Side-chain changes in a nanobody modelled against S100 calcium binding protein P

The starting design was a nanobody (VHH) of 126 residues, set against the S100 calcium binding protein P of Cynoglossus semilaevis. It lay along a helix near the target's N-terminus and the loop that follows, touching them with all three CDRs and part of its framework. All structures here were predicted, and every verdict on binding was computed from their interfaces rather than measured. Residues are numbered sequentially along each chain, not by an antibody scheme.

Target sequence: MSLSTAMASLMATFDRYAAVEGKKDTLTKLELKNLVENEMPCLIQKAKNSDGLEKLMKDLDRNKDSEVTIEEFLTFVCSLTCVCYKYK

Starting design: QVQLVESGGGLVQAGGSLRLSCAASGNISSRNAMGWYRQTPGSQRELVATIGRRDTDYAGNTNYVDSVKGRFTISGDNAKNTVYLQMSSLKPEDTAVYYCNLLARDYSGEGLVDYWGQGTQVTVSS

Predicted complex (target, then binder):
């Protein structure tokens, strides 16, 4: 799988969930939490007790109604990927 | 309950065209996303194209994997709950099983579910 394919998949994931749950171009943080739990349950379980994952998920719970743009989604995914990389 | 039926696959010469169809049936929420994924033996299923449906029509964002941009077009028919993949300038590298996908709320309204079709074979001969 190429990097361009991975990047296309990230954009498609955001747009798919925004089509079902969110506004056209945003998700709420609660909807982002649901996306992560639906798409990455194994990685979240492996990293469950890490301080990094706990902090990321607490922010989603604390700010549930806040809207997330594609830029904020990608920032979140980058942070999540860094946490999960430690447990690969 | 929810079912996805792909059609339009087959054998085609390089440079040729095919149009895949995916008809979704059952109790499907008006807001959903549909798309096409493909898989070759020994590989994971890969994104090809997606399209979002918002309430009345397929006006949501489209996405394509880079290797098909300019050659493949995804579109939808709201009245038929059907999406199409128009495939042009086909290459042997496009040979795969193509799967239709639907992301939608389940009938209970509690969660999101990915539904998958059975797949249709596309073979591009050189």
């Amino acid at each position: 799988m190429s990097l361009s394919t991975a990047m296309a998949s990230l954009m498609a994931t955001f747009d798919r969930y925004a089509a079902v749950e969110g506004k056209k171009d945003t998700l709420t943080k609660l909807e982002l939490k649901n996306l992560v739990e639906n798409e990455m349950p194994c990685l979240i379980q492996k990293a469950k007790n890490s301080d990094g994952l706990e902090k990321l998920m607490k922010d989603l719970d604390r700010n549930k109604d806040s809207e997330v743009t594609i830029e904020e989604f990608l920032t979140f995914v980058c942070s999540l990927t860094c946490v999960c990389y430690k447990y690969k | 309950q929810v079912q996805l039926v792909e059609s339009g696959g087959g054998l085609v010469q390089a440079g040729g065209s095919l149009r895949l169809s995916c008809a979704a049936s059952g109790n499907i929420s008006s807001r959903n996303a549909m798309g096409w994924y493909r898989q070759t033996p020994g590989s994971q299923r890969e994104l090809v194209a997606t399209i979002g449906r918002r309430d009345t029509d397929y006006a949501g964002n489209t996405n394509y994997v880079d290797s098909v941009k300019g050659r493949f077009t995804i579109s939808g028919d709201n009245a038929k709950n059907t999406v199409y993949l128009q495939m042009s300038s086909l290459k042997p590298e496009d040979t795969a099983v193509y799967y239709c996908n639907l992301l939608a709320r389940d009938y209970s309204g509690e969660g999101l579910v990915d539904y998958w079709g059975q797949g249709t074979q596309v073979t591009v001969s050189s």

The binder's Ala33, Thr50, Asn101, Leu103 and Asp114 gathered around the target's Arg16. Leu103 and Leu112 covered the target's Tyr17 and Val20, while the binder's Arg105 formed a salt bridge with the target's Glu21. Arg31 and Arg54 of the binder reached the target backbone where the helix ends, and framework residues met the target's Thr5, Ala8, Ala12 and Asp15. Each variant was made from the current lead, initially this design, and compared with it.

The first change, R53P in CDR2, was predicted to be a large setback. The binder's Arg53 had only grazed the target's Ala19, yet with proline there was no reliable bound pose. So slight a contact does not explain the result. Proline restricts the backbone and may have distorted the loop that carries Arg54.

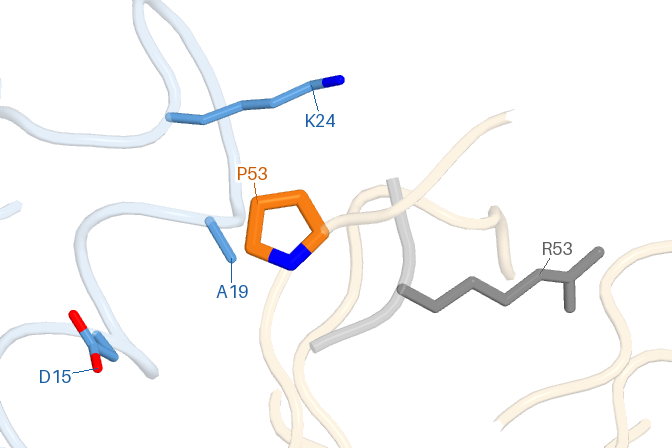
R53P near the target's Asp15, Ala19 and Lys24, with the old side chain in gray, the new one in orange and target residues in blue. Here and below, any dashes link polar atoms that lie close in one sampled model; a bond that most other predictions lack is treated as absent in the text.

Predicted binding by the L103E variant trailed far behind that of the current lead. Leu103, in CDR3, had rested against the target's Arg16, Tyr17 and Val20, and the glutamate variant could not be placed with confidence. Although an acid might pair with Arg16, burying a charge beside the tyrosine ring and the valine probably cost more than such pairing could repay.

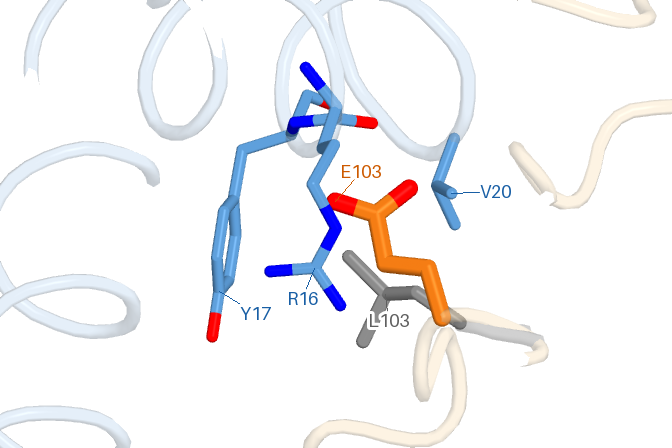
L103E laid onto the earlier design's pose, with the target's Arg16, Tyr17 and Val20.

When the binder carried G52L, its predicted affinity fell steeply. Gly52 of CDR2 had made only glancing contact with the target's Ala19, and no dependable complex emerged with leucine. Glycine has no side chain, so there may have been no room for one this close to the helix.

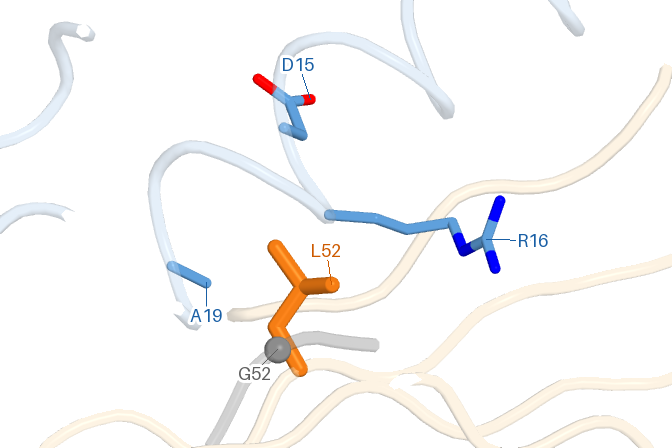
G52L beside the target's Asp15, Arg16 and Ala19.

Another CDR2 change, T50E, brought a sharp decline in modelled binding. Thr50 had packed against the target's Arg16, whereas the glutamate variant had no well-defined pose. An opposite charge was not sufficient, perhaps because the longer side chain did not fit the space that threonine had occupied.

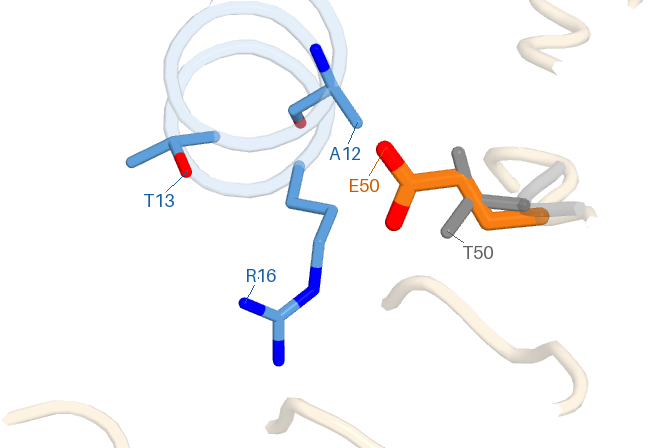
T50E laid onto the earlier design's pose, with the target's Ala12, Thr13 and Arg16.

The computed verdict on G52E was a severe setback. The light touch of Gly52 on the target's Ala19 again gave way to an uncertain pose. Since a hydrophobic and a charged replacement fared alike, the likelier cause was lack of space, or a backbone shape that requires glycine.

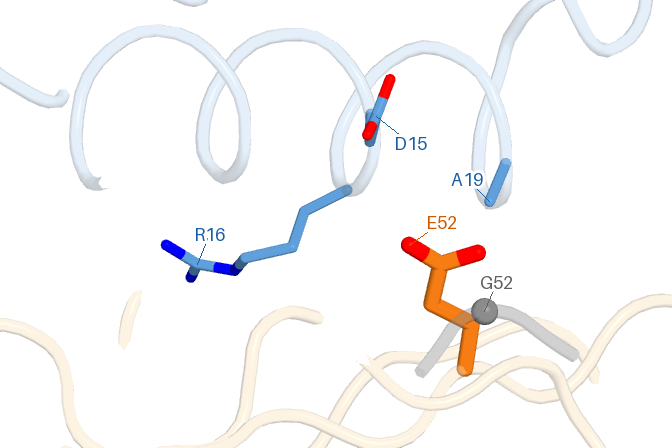
G52E beside the target's Asp15, Arg16 and Ala19.

Binding by the L103M variant was predicted to fall well short of the current lead's. Leucine's packing on the target's Arg16, Tyr17 and Val20 had no reliably modelled counterpart with methionine. Hydrophobicity alone therefore seemed insufficient, and a slender, flexible chain may have filled this site less firmly.

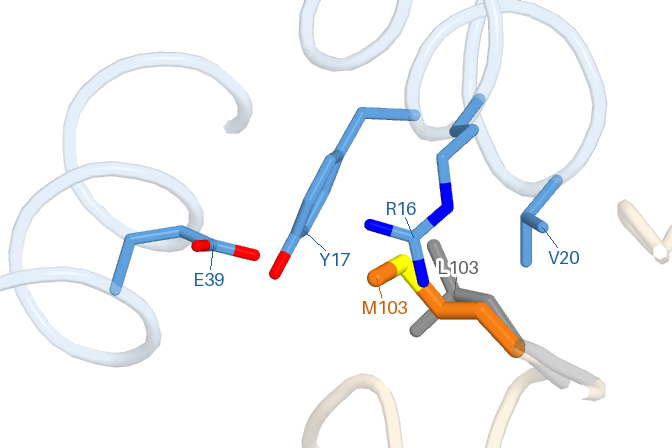
L103M laid onto the earlier design's pose, with the target's Arg16, Tyr17, Val20 and Glu39.

With L103T, the binder's expected affinity dropped markedly, and its position on the target became uncertain. Threonine is shorter and more polar than leucine, and it probably could not span the target's Arg16, Tyr17 and Val20 as leucine had.

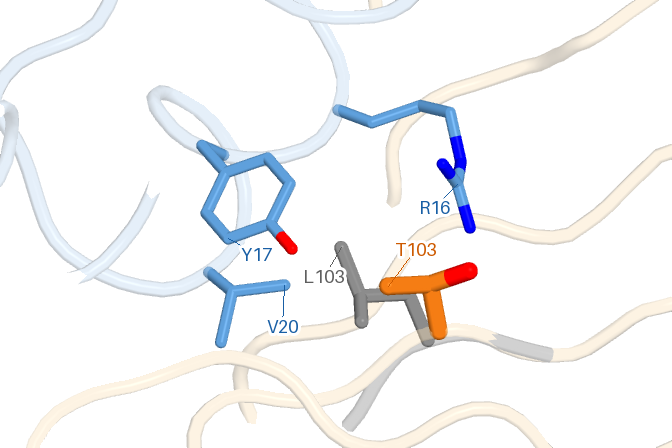
L103T laid onto the earlier design's pose, with the target's Arg16, Tyr17 and Val20.

In CDR1, the change R31V led to a large decline in predicted binding. Arg31 had hydrogen-bonded to the backbone of the target's Ala18, Ala19 and Gly22 and packed on Val20 and Glu21. The valine variant found no convincing pose. The end of a helix exposes carbonyl oxygens that suit a positively charged hydrogen-bond donor, and valine's side chain can neither reach nor bond to them.

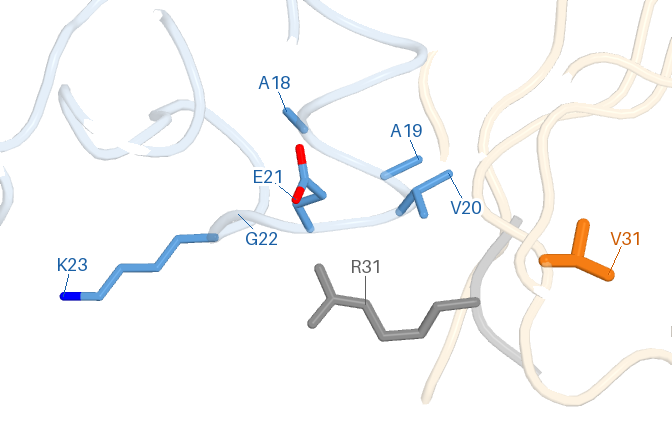
R31V laid onto the earlier design's pose, with the target's Ala18 through Lys23.

A104I, in CDR3, was computed to be a neutral change. Ala104 had no consistent contact with the target, and isoleucine merely brushed its Val20. The position apparently lay at the rim of the interface, where added bulk was tolerated but buried little surface. The change was not carried forward.

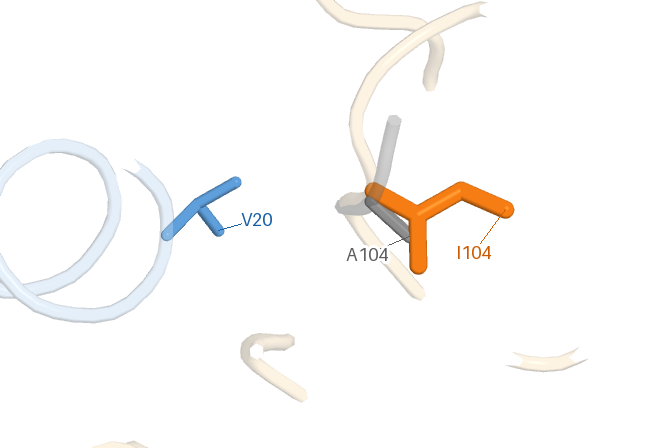
A104I beside the target's Val20.

The L112D variant lagged far behind the current lead in modelled binding. Leu112 of CDR3 had lain on the target's Tyr17, Val20 and Glu21, and with aspartate no trustworthy pose remained. The change probably both stripped hydrophobic cover from this patch and brought a negative charge close to Glu21.

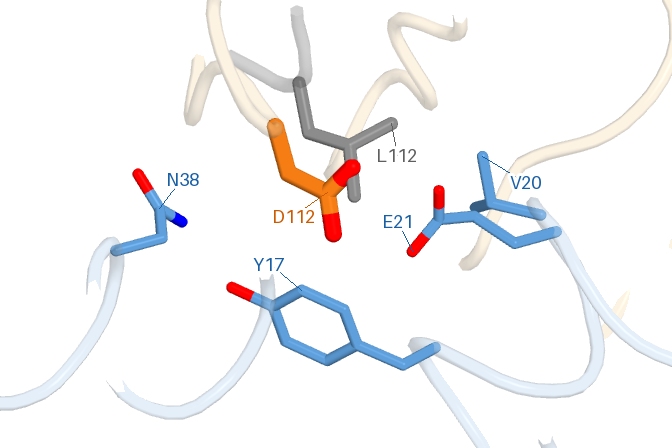
L112D laid onto the earlier design's pose, with the target's Tyr17, Val20, Glu21 and Asn38.

Once the binder carried R31Q, its predicted affinity was much lower. Arginine had bonded to the backbone of the target's Ala18, Ala19 and Gly22, but glutamine gave no arrangement that could be trusted. Glutamine can donate hydrogen bonds but is shorter and uncharged, which suggests that the site needed arginine's reach or charge as well as polarity.

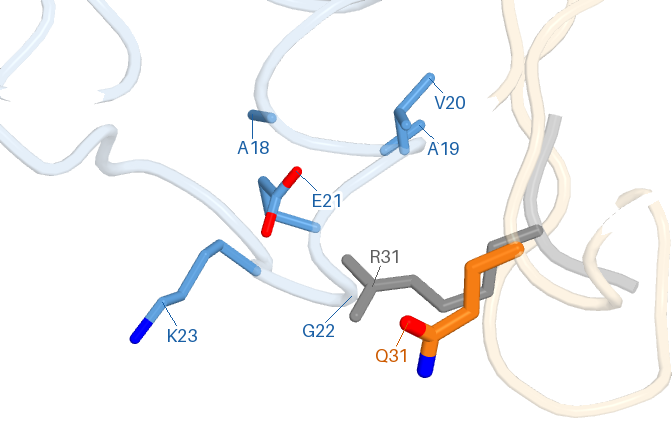
R31Q beside the target's Ala18 through Lys23.

The change R54K, in CDR2, left predicted binding essentially as it was. Arg54 had bonded to the backbone of the target's Ala18 and Gly22 and packed on Lys23 and Lys24. Lysine instead packed on Ala19 and bonded to the backbone of Lys24. Either long, basic side chain seemed able to find a partner here, and the current lead kept its arginine.

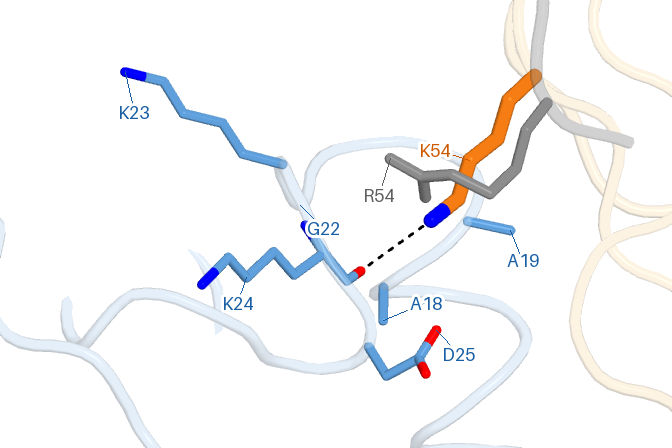
R54K beside the target's Ala18, Ala19 and Gly22 through Asp25.

L103Q amounted to a major predicted setback. Where leucine had packed on the target's Arg16, Tyr17 and Val20, glutamine yielded no settled complex. Its neutral amide fared like glutamate's acid, so charge alone was unlikely to explain the losses at this position. A flexible side chain with a polar tip appeared poorly matched to the site.

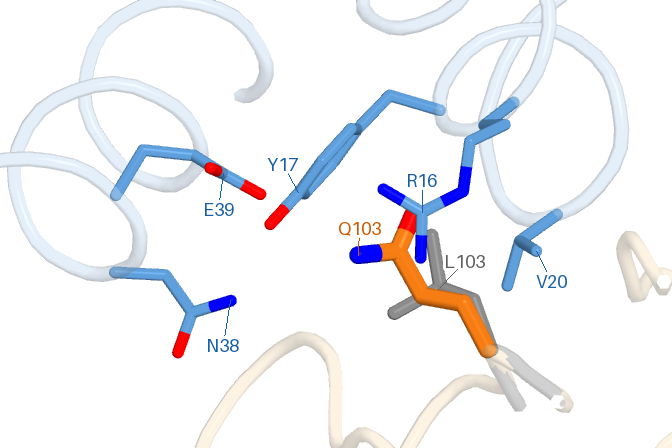
L103Q laid onto the earlier design's pose, with the target's Arg16, Tyr17, Val20, Asn38 and Glu39.

Predicted binding by the L103F variant surpassed that of the current lead. Phenylalanine packed on the same target residues as leucine had: Arg16, Tyr17 and Val20. Elsewhere, the binder's Thr50 no longer packed on Arg16, Asn101 lost its hydrogen bond to that residue, and Leu112 lost contact with Val20. The contacts alone thus do not account for the gain, but a broad, rigid ring plausibly fitted the patch more closely. A preference for nonpolar bulk of well-defined shape would also fit the results with glutamate, glutamine, threonine and methionine. This variant became the current lead.

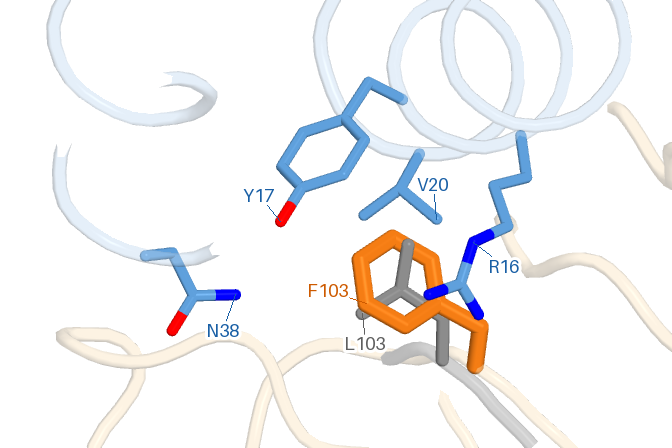
L103F beside the target's Arg16, Tyr17, Val20 and Asn38.

With A33I added in CDR1, the binder's computed affinity fell far below that of the current lead. Ala33 had packed against the target's Arg16, and the isoleucine variant had no credible pose. A methyl group may have been about all that this space could hold, leaving a larger, branched side chain to push the partners apart.

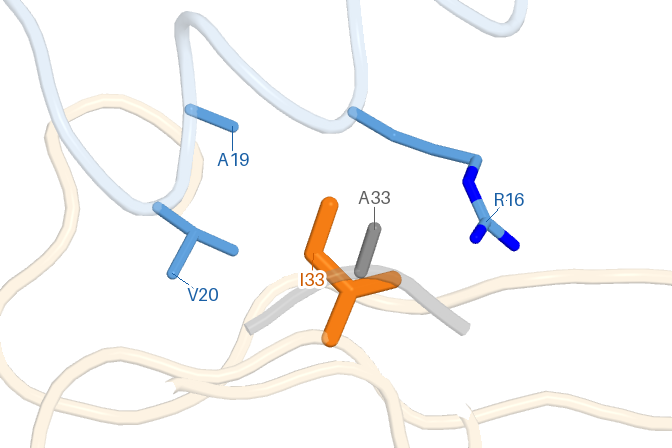
A33I beside the target's Arg16, Ala19 and Val20.

The CDR3 change D114Y brought an improvement in predicted binding. Asp114 had formed a salt bridge with the target's Arg16, although in the starting design it also sat near the like charge of Glu39. Tyrosine hydrogen-bonded to and packed against both target residues. A neutral ring with a hydroxyl probably suited this mixed-charge site better than an acid, which could favor only the arginine.

The surrounding contacts shifted too. The binder's Tyr37 gained a hydrogen bond to the target's Arg16, and Tyr58 came to rest on the target's Lys24. Arg54 gained a bond to the backbone of Ala19 but left Lys23, while Arg31 lost its bonds to the backbone of Ala18 and Ala19. The variant, carrying L103F+D114Y, became the current lead.

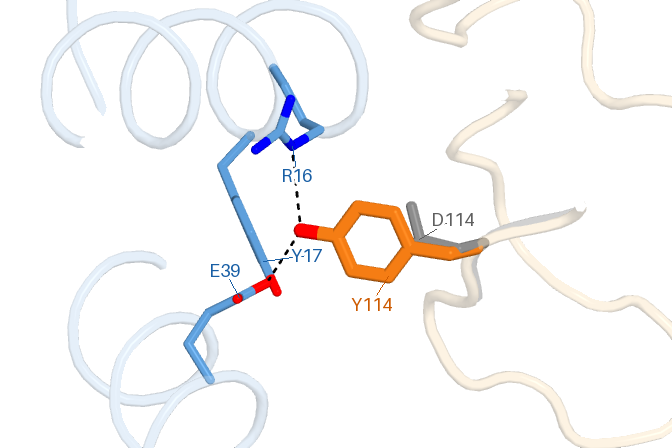
D114Y beside the target's Arg16, Tyr17 and Glu39.

For R31W, the prediction was a large setback. In the current lead, Arg31 bonded to the backbone of the target's Val20 and Gly22 and packed on Val20, whereas tryptophan left the pose unresolved. Like valine and glutamine, it lacks a positive charge on a long, flexible arm, which may be what this stretch of backbone required.

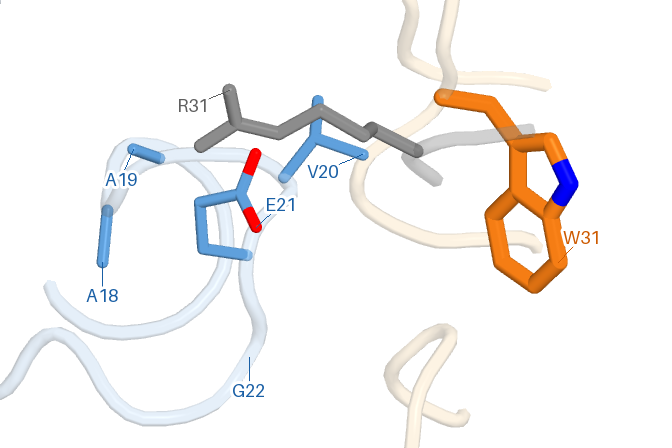
R31W beside the target's Ala18 through Gly22.

The best design overall was therefore L103F+D114Y. Its interface was modelled with confidence, and its predicted binding was far better than that of the starting design.

Final design: QVQLVESGGGLVQAGGSLRLSCAASGNISSRNAMGWYRQTPGSQRELVATIGRRDTDYAGNTNYVDSVKGRFTISGDNAKNTVYLQMSSLKPEDTAVYYCNLFARDYSGEGLVYYWGQGTQVTVSS

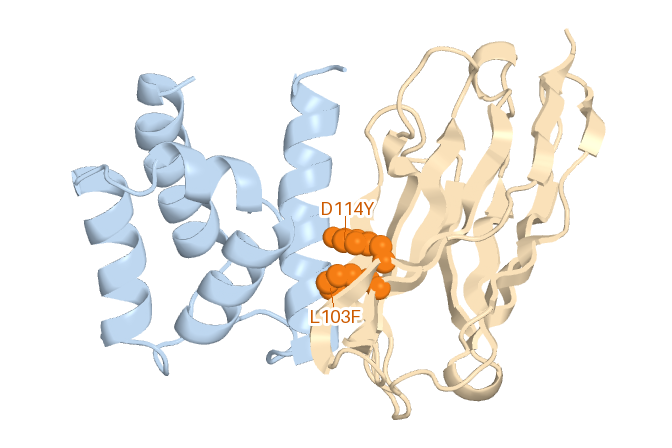
The whole final complex, with the target in pale blue, the binder in pale orange and the side chains changed by L103F+D114Y as orange spheres.

Taken together, the predictions favored a binder built around the target's Arg16, Tyr17 and Val20. They favored phenylalanine at binder position 103 to cover that patch, leucine at 112 against Tyr17 and Glu21, and tyrosine at 114 to bridge Arg16 and Glu39. At the end of the target helix, they favored arginine at binder position 31 and accepted arginine or lysine at 54. Position 104 tolerated extra bulk without benefit. The binder's Tyr37, Leu47, Tyr58, Ala59, Asn61, Asn63, Val65 and Asp66 completed the interface along the helix and loop, but were never varied.

The predictions argued against enlarging the binder's Ala33 or Gly52, placing proline at 53, replacing Arg31, or putting a polar, short or highly flexible side chain at 103. Acids introduced at 50, 52, 103 and 112 were all disfavored, despite the target's nearby Arg16. On this surface, the models preferred well-fitted aromatic side chains beside that arginine, small residues where the binder approached the helix closely, and basic side chains directed at exposed backbone.